User: The target is an EVE domain-containing protein, and the binder is a nanobody.

Target sequence: MPNYWLLKTEPTVYSFADLVREGRTVWDGVSNNVALKHMREMRSGDEALIYHTGDERQAVGLAQVVSDPYPDPKQSDPRLIVVDVVPLRALPHPVSLNDIKADPFFADFALVRQGRLSVVPVSAAQWERLLAMAEGRG

Starting nanobody: QVQLVESGGGLVQPGGSLRLSCAASGFTISDYNMIWVRQAPGKGPEWIAYIKSSGTIARDDSTKGRFTISRDNAKNTLYLQMTSLKPEDTALYYCARAGKALEFELYRGPGTQVTVSS

The predicted pose of the binder on its target:
């Protein structure tokens, strides 16, 4: 079973559409210690939701982690960890933070409880429900 | 060895203008995506303007087009031209290298204070 993640980015800087256009990218810019701990737990084959911050505040696309974690080659500090990701597909229906907060199922979800965390672990049960919401089945 | 040093802040009246500079050393700014960020007292950091290594620019709509990012590659310097300043623009302004996650602690300068007060 892969692990599941949610990765935050500001879409006016780097969007899911940018990821689709590039085909593959290094997910960088993580410096928070909790987020870096989560990065070290990623493995090739894991899946992630790409979440747009700012005015959008919604999950918009699926991506796959395609490397194990490694030190960012652009940085001298070996604690600064990155992974490679590829796009899988756009969500049919973006899943908004407001809809997630309105659902009691997500009361303990780190996206709701730790608003500043840019690398969010997603349980298998949370993942299934988020994807159902994205498909209009939730 | 990577260093960013901001300058050009100060006290200015509402409606005024300032030009902030960010002098970079230890790396070539045109090789990186660069960002201006501000942080008001008691608030989290807020990105305001971004320039890709390619030269493509993005701005946060909260400034309503009043702030313009630019760079001078020969001087290895990033700029923020600020116009029509308002009291809500009062903050510490700093430049940084930008990544996907936009966690603004990574390779940033100490910042320059902008205070807008009548």
């Amino acid at each position: 079973m892969p692990n599941y993640w949610l990765l935050k980015t500001e879409p006016t800087v780097y969007s899911f559409a940018d990821l689709v256009r590039e085909g593959r990218t290094v997910w960088d810019g993580v410096s928070n210690n909790v987020a870096l701990k989560h990065m070290r737990e990623m493995r090739s084959g894991d899946e992630a939701l790409i979440y747009h911050t700012g005015d959008e505040r919604q999950a918009v696309g699926l991506a796959q982690v395609v490397s194990d974690p490694y030190p960012d080659p652009k940085q001298s500090d070996p604690r600064l960890i990155v992974v490679d990701v590829v796009p899988l597909r756009a969500l049919p229906h973006p899943v908004s933070l407001n809809d997630i907060k309105a659902d009691p199922f997500f009361a303990d979800f780190a996206l709701v409880r730790q608003g500043r965390l840019s690398v969010v672990p997603v349980s298998a049960a949370q993942w299934e429900r988020l994807l159902a919401m994205a498909e209009g089945r939730g | 060895q990577v260093q960013l040093v901001e300058s050009g802040g100060g006290l200015v009246q509402p409606g005024g203008s300032l030009r902030l500079s960010c002098a970079a050393s230890g790396f070539t700014i045109s090789d990186y995506n660069m960002i201006w960020v501000r942080q008001a007292p008691g608030k989290g950091p807020e990105w305001i303007a971004y320039i890709k290594s390619s030269g493509t620019i993005a701005r946060d709509d909260s400034t309503k087009g009043r702030f313009t990012i630019s760079r001078d590659n020969a001087k290895n310097t990033l700029y923020l031209q600020m116009t029509s300043l308002k009291p809500e623009d009062t903050a510490l302004y700093y430049c940084a290298r930008a990544g996907k996650a936009l966690e603004f602690e990574l390779y940033r300068g100490p910042g320059t204070q902008v205070t807008v007060s009548s």

Where do they meet?

Reply: The site spans the target's strand at Thr25 to Trp27 and loops around Val13, Gly29 and Gln75. All structures and outcomes here are computed predictions, not measurements. Numbering is sequential along each chain rather than by an antibody scheme, and mutations are always in the nanobody.

User: The first trial makes L102P and F104Y in CDR3. What happens?

Reply: Leu102 rests against target Glu10 and Val13, while Phe104 has no steady contact. The pair comes out ahead in the prediction and becomes the running best. Pro102 sits against target Lys8 and Thr9, Tyr104 grazes target Glu10 and Val13, and binder Tyr50 and Lys52 gain contacts. Proline may reshape the loop, but neither mutation is isolated.

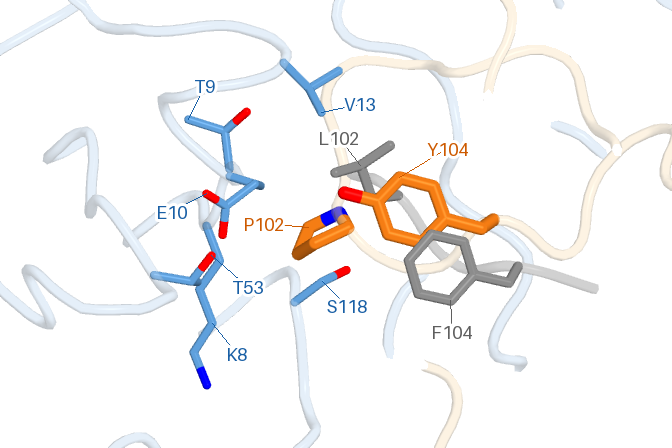
L102P and F104Y near target Lys8, Thr9, Glu10 and Val13, with old side chains gray, new ones orange and target residues blue. These views use one predicted model apiece and draw its polar contacts as dashes; some don't hold up in repeat predictions, and the text doesn't count them.

User: What about T28S, Y32Q and P102G?

Reply: In CDR1, Thr28 has no steady partner and Tyr32 leans on target Lys74; Pro102 meets target Lys8 and Thr9. This scores below the running best. Ser28 stays free, while Gln32 and Gly102 only brush the target, so lost packing may be responsible.

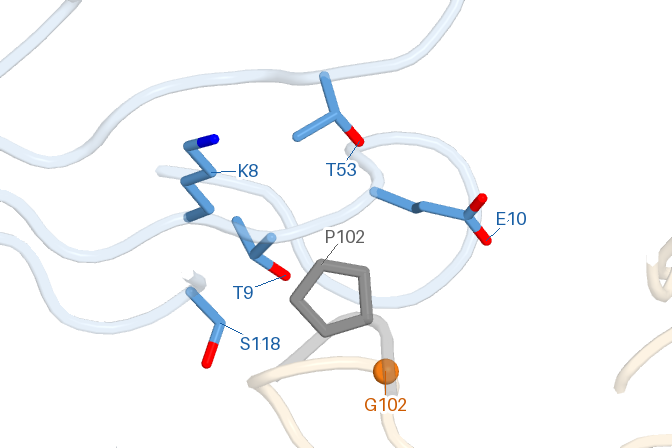
P102G beside target Lys8, Thr9 and Glu10.

User: And Y32Q with S53P?

Reply: Tyr32 lies against target Lys74, and Ser53 in CDR2 has no lasting contact. Predicted binding is about unchanged, so the running best stays. Gln32 skims that lysine and Pro53 adds no contact, suggesting the aromatic ring is dispensable.

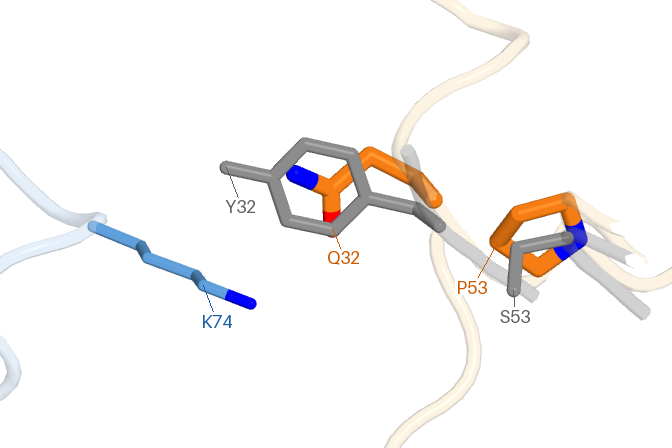
Y32Q and S53P with target Lys74.

User: What does Y32Q do alongside E103V?

Reply: Tyr32 touches target Lys74, while Glu103 hydrogen-bonds to target Ser31, Asn32 and Ser118. The design scores about level and is not kept. Gln32 still meets the lysine, Val103 rests on target Glu10, and Pro102 and Tyr104 gain packing that may offset the lost bonds.

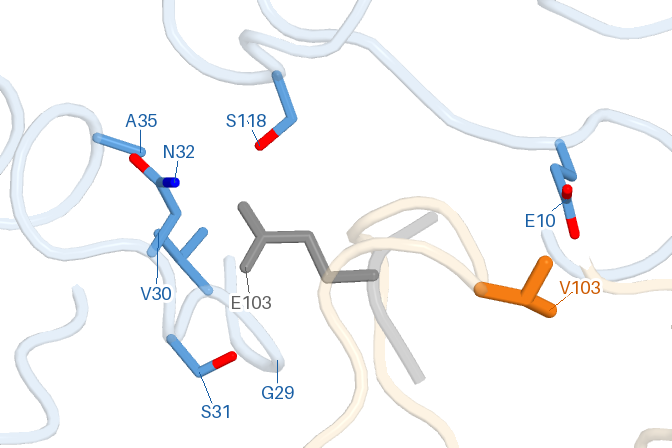
E103V among target Glu10, Ser31, Asn32 and Ser118.

User: How do R97E and K100L fare?

Reply: In CDR3, Arg97 hydrogen-bonds to target Gln75. Lys100 lies against target Tyr14 and Trp27, hydrogen-bonds to target Thr25 and the Val26 backbone, and forms a salt bridge with target Asp28. The pair scores far below the running best, with no reliable pose. Leucine cannot make lysine's polar side-chain bonds, though the charge reversal at 97 may also matter.

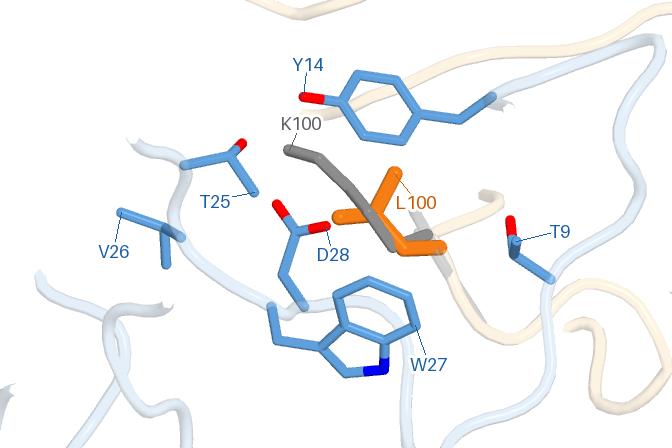
K100L with target Tyr14, Trp27 and Asp28.

User: What about L106T and Y107I?

Reply: Late in CDR3, Leu106 nestles against target Gly29, Ser31 and Leu80, and Tyr107 hydrogen-bonds to target Gln75. These mutations are predicted to weaken binding. Thr106 loses steady contact and Ile107 hardly reaches the glutamine; the smaller side chains probably cover this patch poorly.

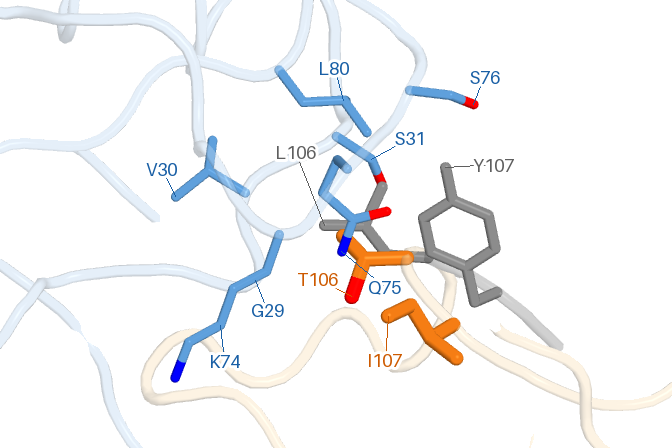
L106T and Y107I near target Gly29, Gln75 and Leu80.

User: And I35F with E103L?

Reply: Ile35 in CDR1 grazes target Val13, and Glu103 bonds to target Ser31, Asn32 and Ser118. This comes out behind in the prediction. Neither replacement holds a contact. The lost bonds may contribute, but they were expendable in the E103V trial, so the cause is uncertain.

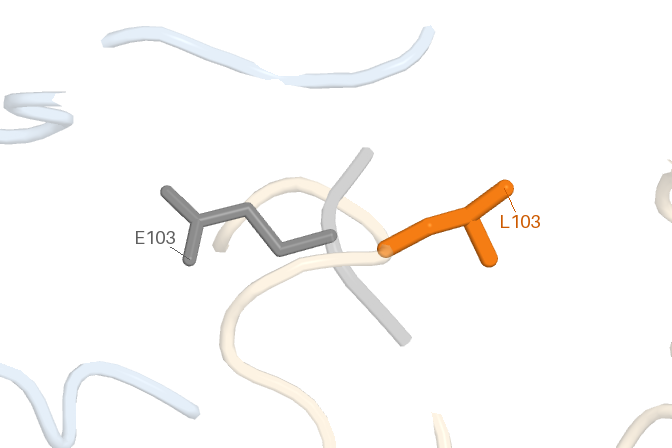
E103L, with the earlier binder overlaid on the new pose.

User: What follows from K100W, P102E and E103V?

Reply: Lys100 pairs with target Asp28, Pro102 meets target Lys8 and Thr9, and Glu103 bonds around target Ser31. The design falls far behind in the prediction and cannot be placed with confidence. Bulky, uncharged tryptophan plausibly misfits the lysine's site, although the three effects cannot be separated.

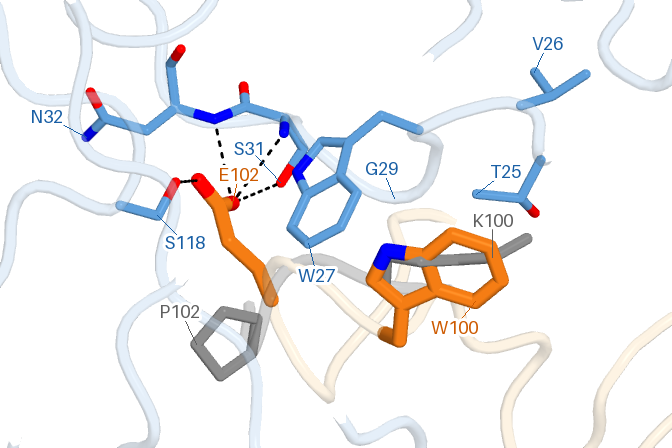
K100W and P102E near target Thr25, Trp27 and Gly29.

User: How about P102G and L106G?

Reply: Pro102 touches target Lys8 and Thr9, and Leu106 covers target Gly29, Ser31 and Leu80. The pair scores below the running best. Gly102 has no steady partner and Gly106 just brushes target Ser31. Two glycines remove packing and may loosen the loop.

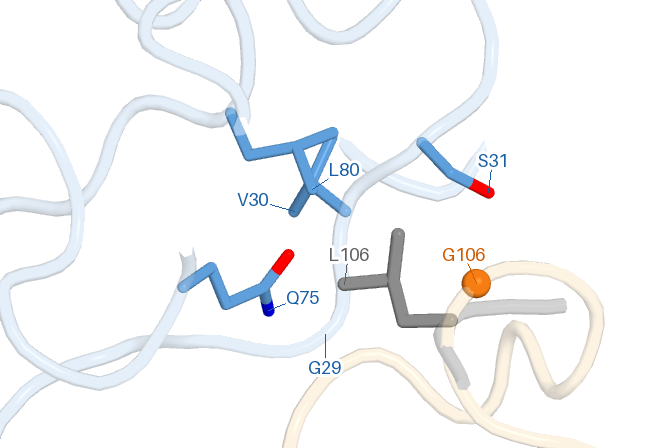
L106G beside target Gly29, Ser31 and Leu80.

User: What do Y32H and T56K do?

Reply: Tyr32 leans on target Lys74, while Thr56 in CDR2 has no steady contact. Together the mutations are predicted to strengthen binding, and both carry forward. His32 only grazes that lysine and Lys56 finds no partner, so the contacts do not explain the gain.

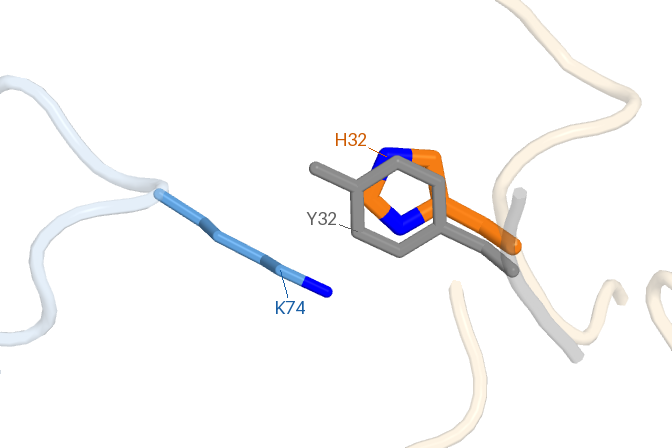
Y32H beside target Lys74.

User: And H32Q, P102G and E103V together?

Reply: His32 skims target Lys74, Pro102 lies against target Lys8, Thr9 and Ser118, and Glu103 bonds to target Ser31, Asn32 and Ser118. This scores above the running best and replaces it. The pose shifts: Gln32 hydrogen-bonds to target Gln75 and the Lys74 backbone, while the backbones of Gly102 and Val103 bond to target Gly29 and Ser31, respectively. Each new residue appeared earlier in designs without a gain, so the benefit probably depends on the combination letting CDR3 settle differently.

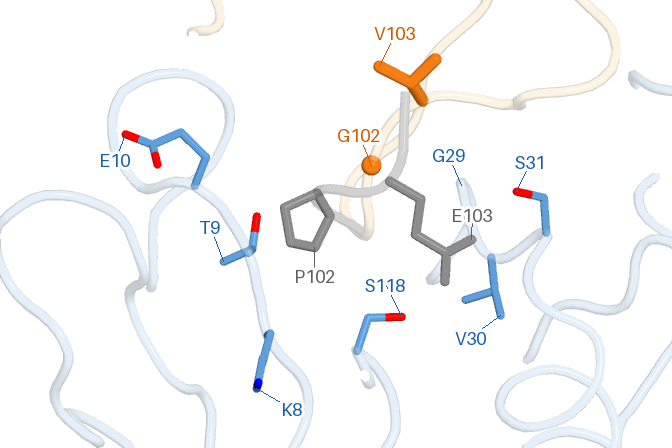
E103V and P102G near target Lys8, Gly29 and Ser31.

User: What about G102S and Y107F?

Reply: Gly102 shares a backbone hydrogen bond with target Gly29, and Tyr107 lightly touches the target loop around Gln75. Predicted binding weakens sharply. The pose moves, Ser102 grazes target Lys8, Phe107 has no steady contact, and Gln32 loses its bond to target Gln75. This arrangement may need glycine's flexibility, tyrosine's hydroxyl, or both.

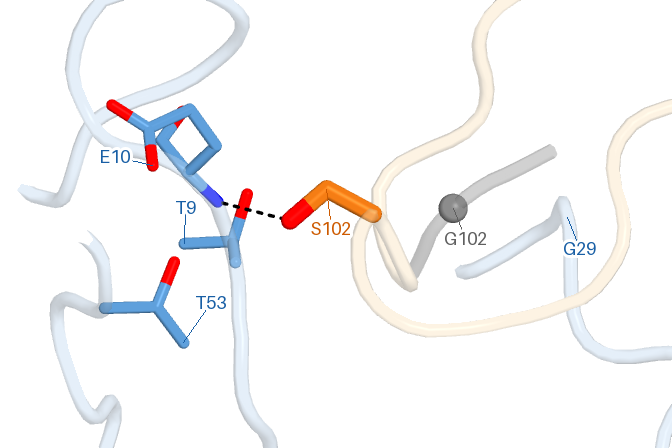
G102S among target Thr9, Glu10 and Gly29.

User: How do G99Y and Y107D fare?

Reply: Gly99 in CDR3 brushes target Asp28 and Gly29, and Tyr107 skims the target's Gln75 loop. The pair comes out far behind in the prediction. Tyr99 presses on target Asp28 and Gly29, but Asp107 hardly touches target Gln75, and binder Gln32 and Arg97 lose their bonds to it. Added bulk or charge may dislodge that side of the interface.

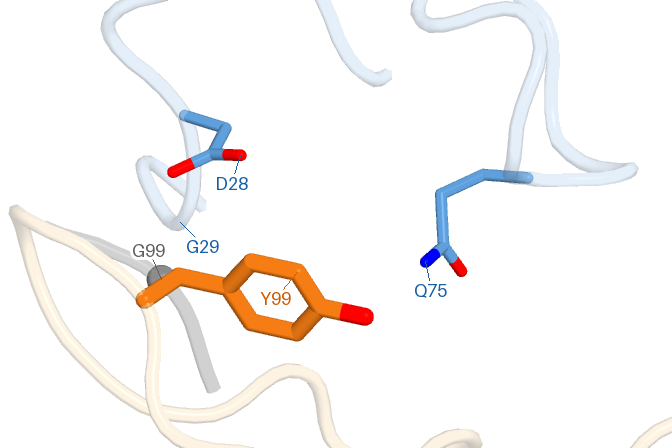
G99Y with target Asp28, Gly29 and Gln75.

User: And K100F with A101I?

Reply: Lys100 lies along target Trp27 and pairs with target Asp28; Ala101 bonds to that aspartate's backbone and fits against target Gly29 and Val30. This scores far below the running best, without a trustworthy pose. Lost charge, crowding at 101, or both could be responsible.

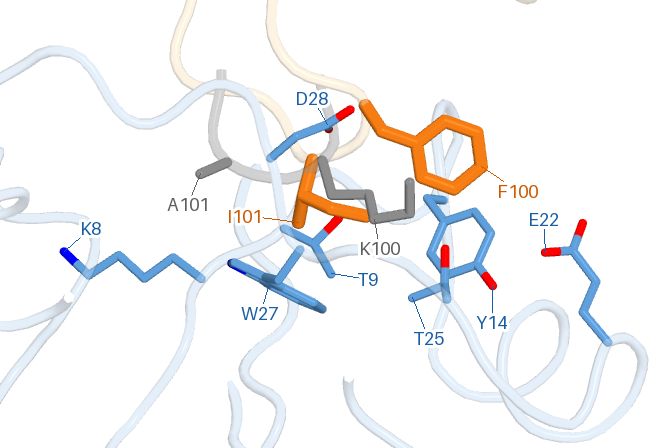
K100F and A101I near target Tyr14, Trp27 and Asp28.

User: What happens with I35W and K100L?

Reply: Ile35 now has no steady contact, while Lys100 keeps its network around target Asp28. The mutations are predicted to weaken binding greatly, and no dependable pose emerges. Hydrophobic bulk seems a poor substitute for lysine, though Trp35 could also disturb the nanobody.

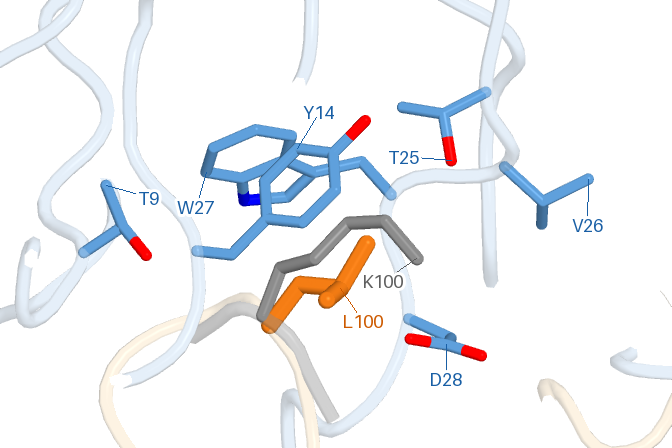
K100L among target Tyr14, Thr25, Trp27 and Asp28.

User: What about Q32H, A58D and V103D?

Reply: Gln32 bonds to target Lys74 and Gln75, Ala58 in CDR2 grazes target Thr12 and Val13, and Val103's backbone bonds to target Ser31. The design lands far behind in the prediction, its placement too uncertain to read contacts. Two added negative charges may be unwelcome at a site containing target Glu10 and Asp28.

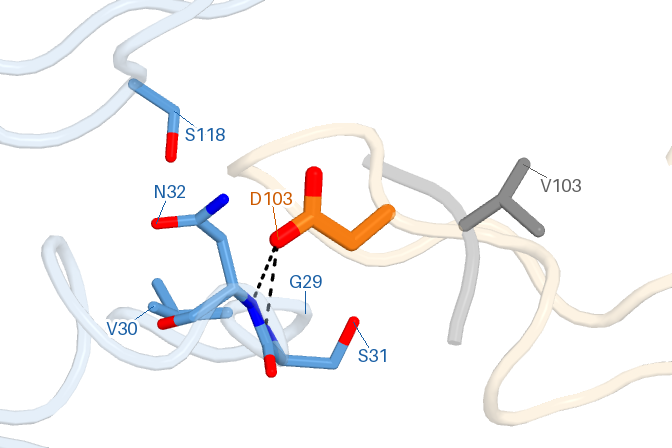
V103D near target Val30, Ser31 and Ser118.

User: Which design is best overall?

Reply: The one from the H32Q, P102G and E103V trial scores far above the start, with a confidently predicted interface. Relative to the start, it carries Y32Q, T56K, L102G, E103V and F104Y.

Final sequence: QVQLVESGGGLVQPGGSLRLSCAASGFTISDQNMIWVRQAPGKGPEWIAYIKSSGKIARDDSTKGRFTISRDNAKNTLYLQMTSLKPEDTALYYCARAGKAGVYELYRGPGTQVTVSS

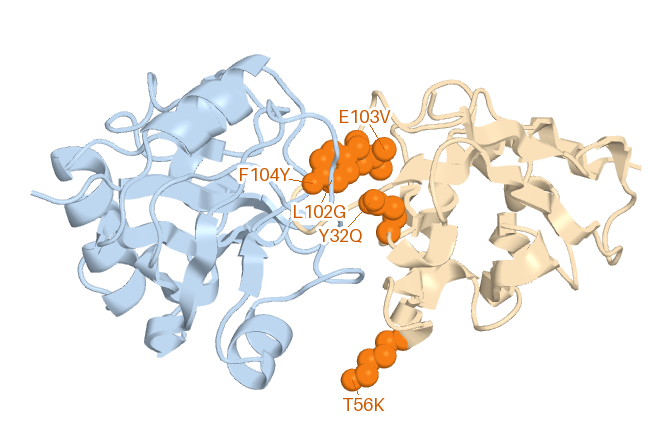
The final complex, with the target pale blue, the binder pale orange and side chains that differ from the start as orange spheres.

User: What does this target want from a binder?

Reply: The predictions favor lysine at 100, its long chain against target Tyr14 and Trp27 and its charge paired with target Asp28. Next they favor compact Ala101, Gly102 and Val103, whose backbones bond to target Asp28, Gly29 and Ser31, although glycine is favored only in combination.

The target's Gln75 loop suits hydrogen-bonding side chains: binder Gln32, Arg97 and Tyr104, the last bonding to target Asp72 and resting on target Leu80. Aromatic binder Trp47 and Tyr50 cover target Val13, but no trial varies them.

The predictions disfavor designs with hydrophobic replacements for Lys100, bulk at 35, 99 or 101, smaller residues at 106 or 107, or added acidic side chains. Every trial combines mutations, so each of these preferences remains an inference.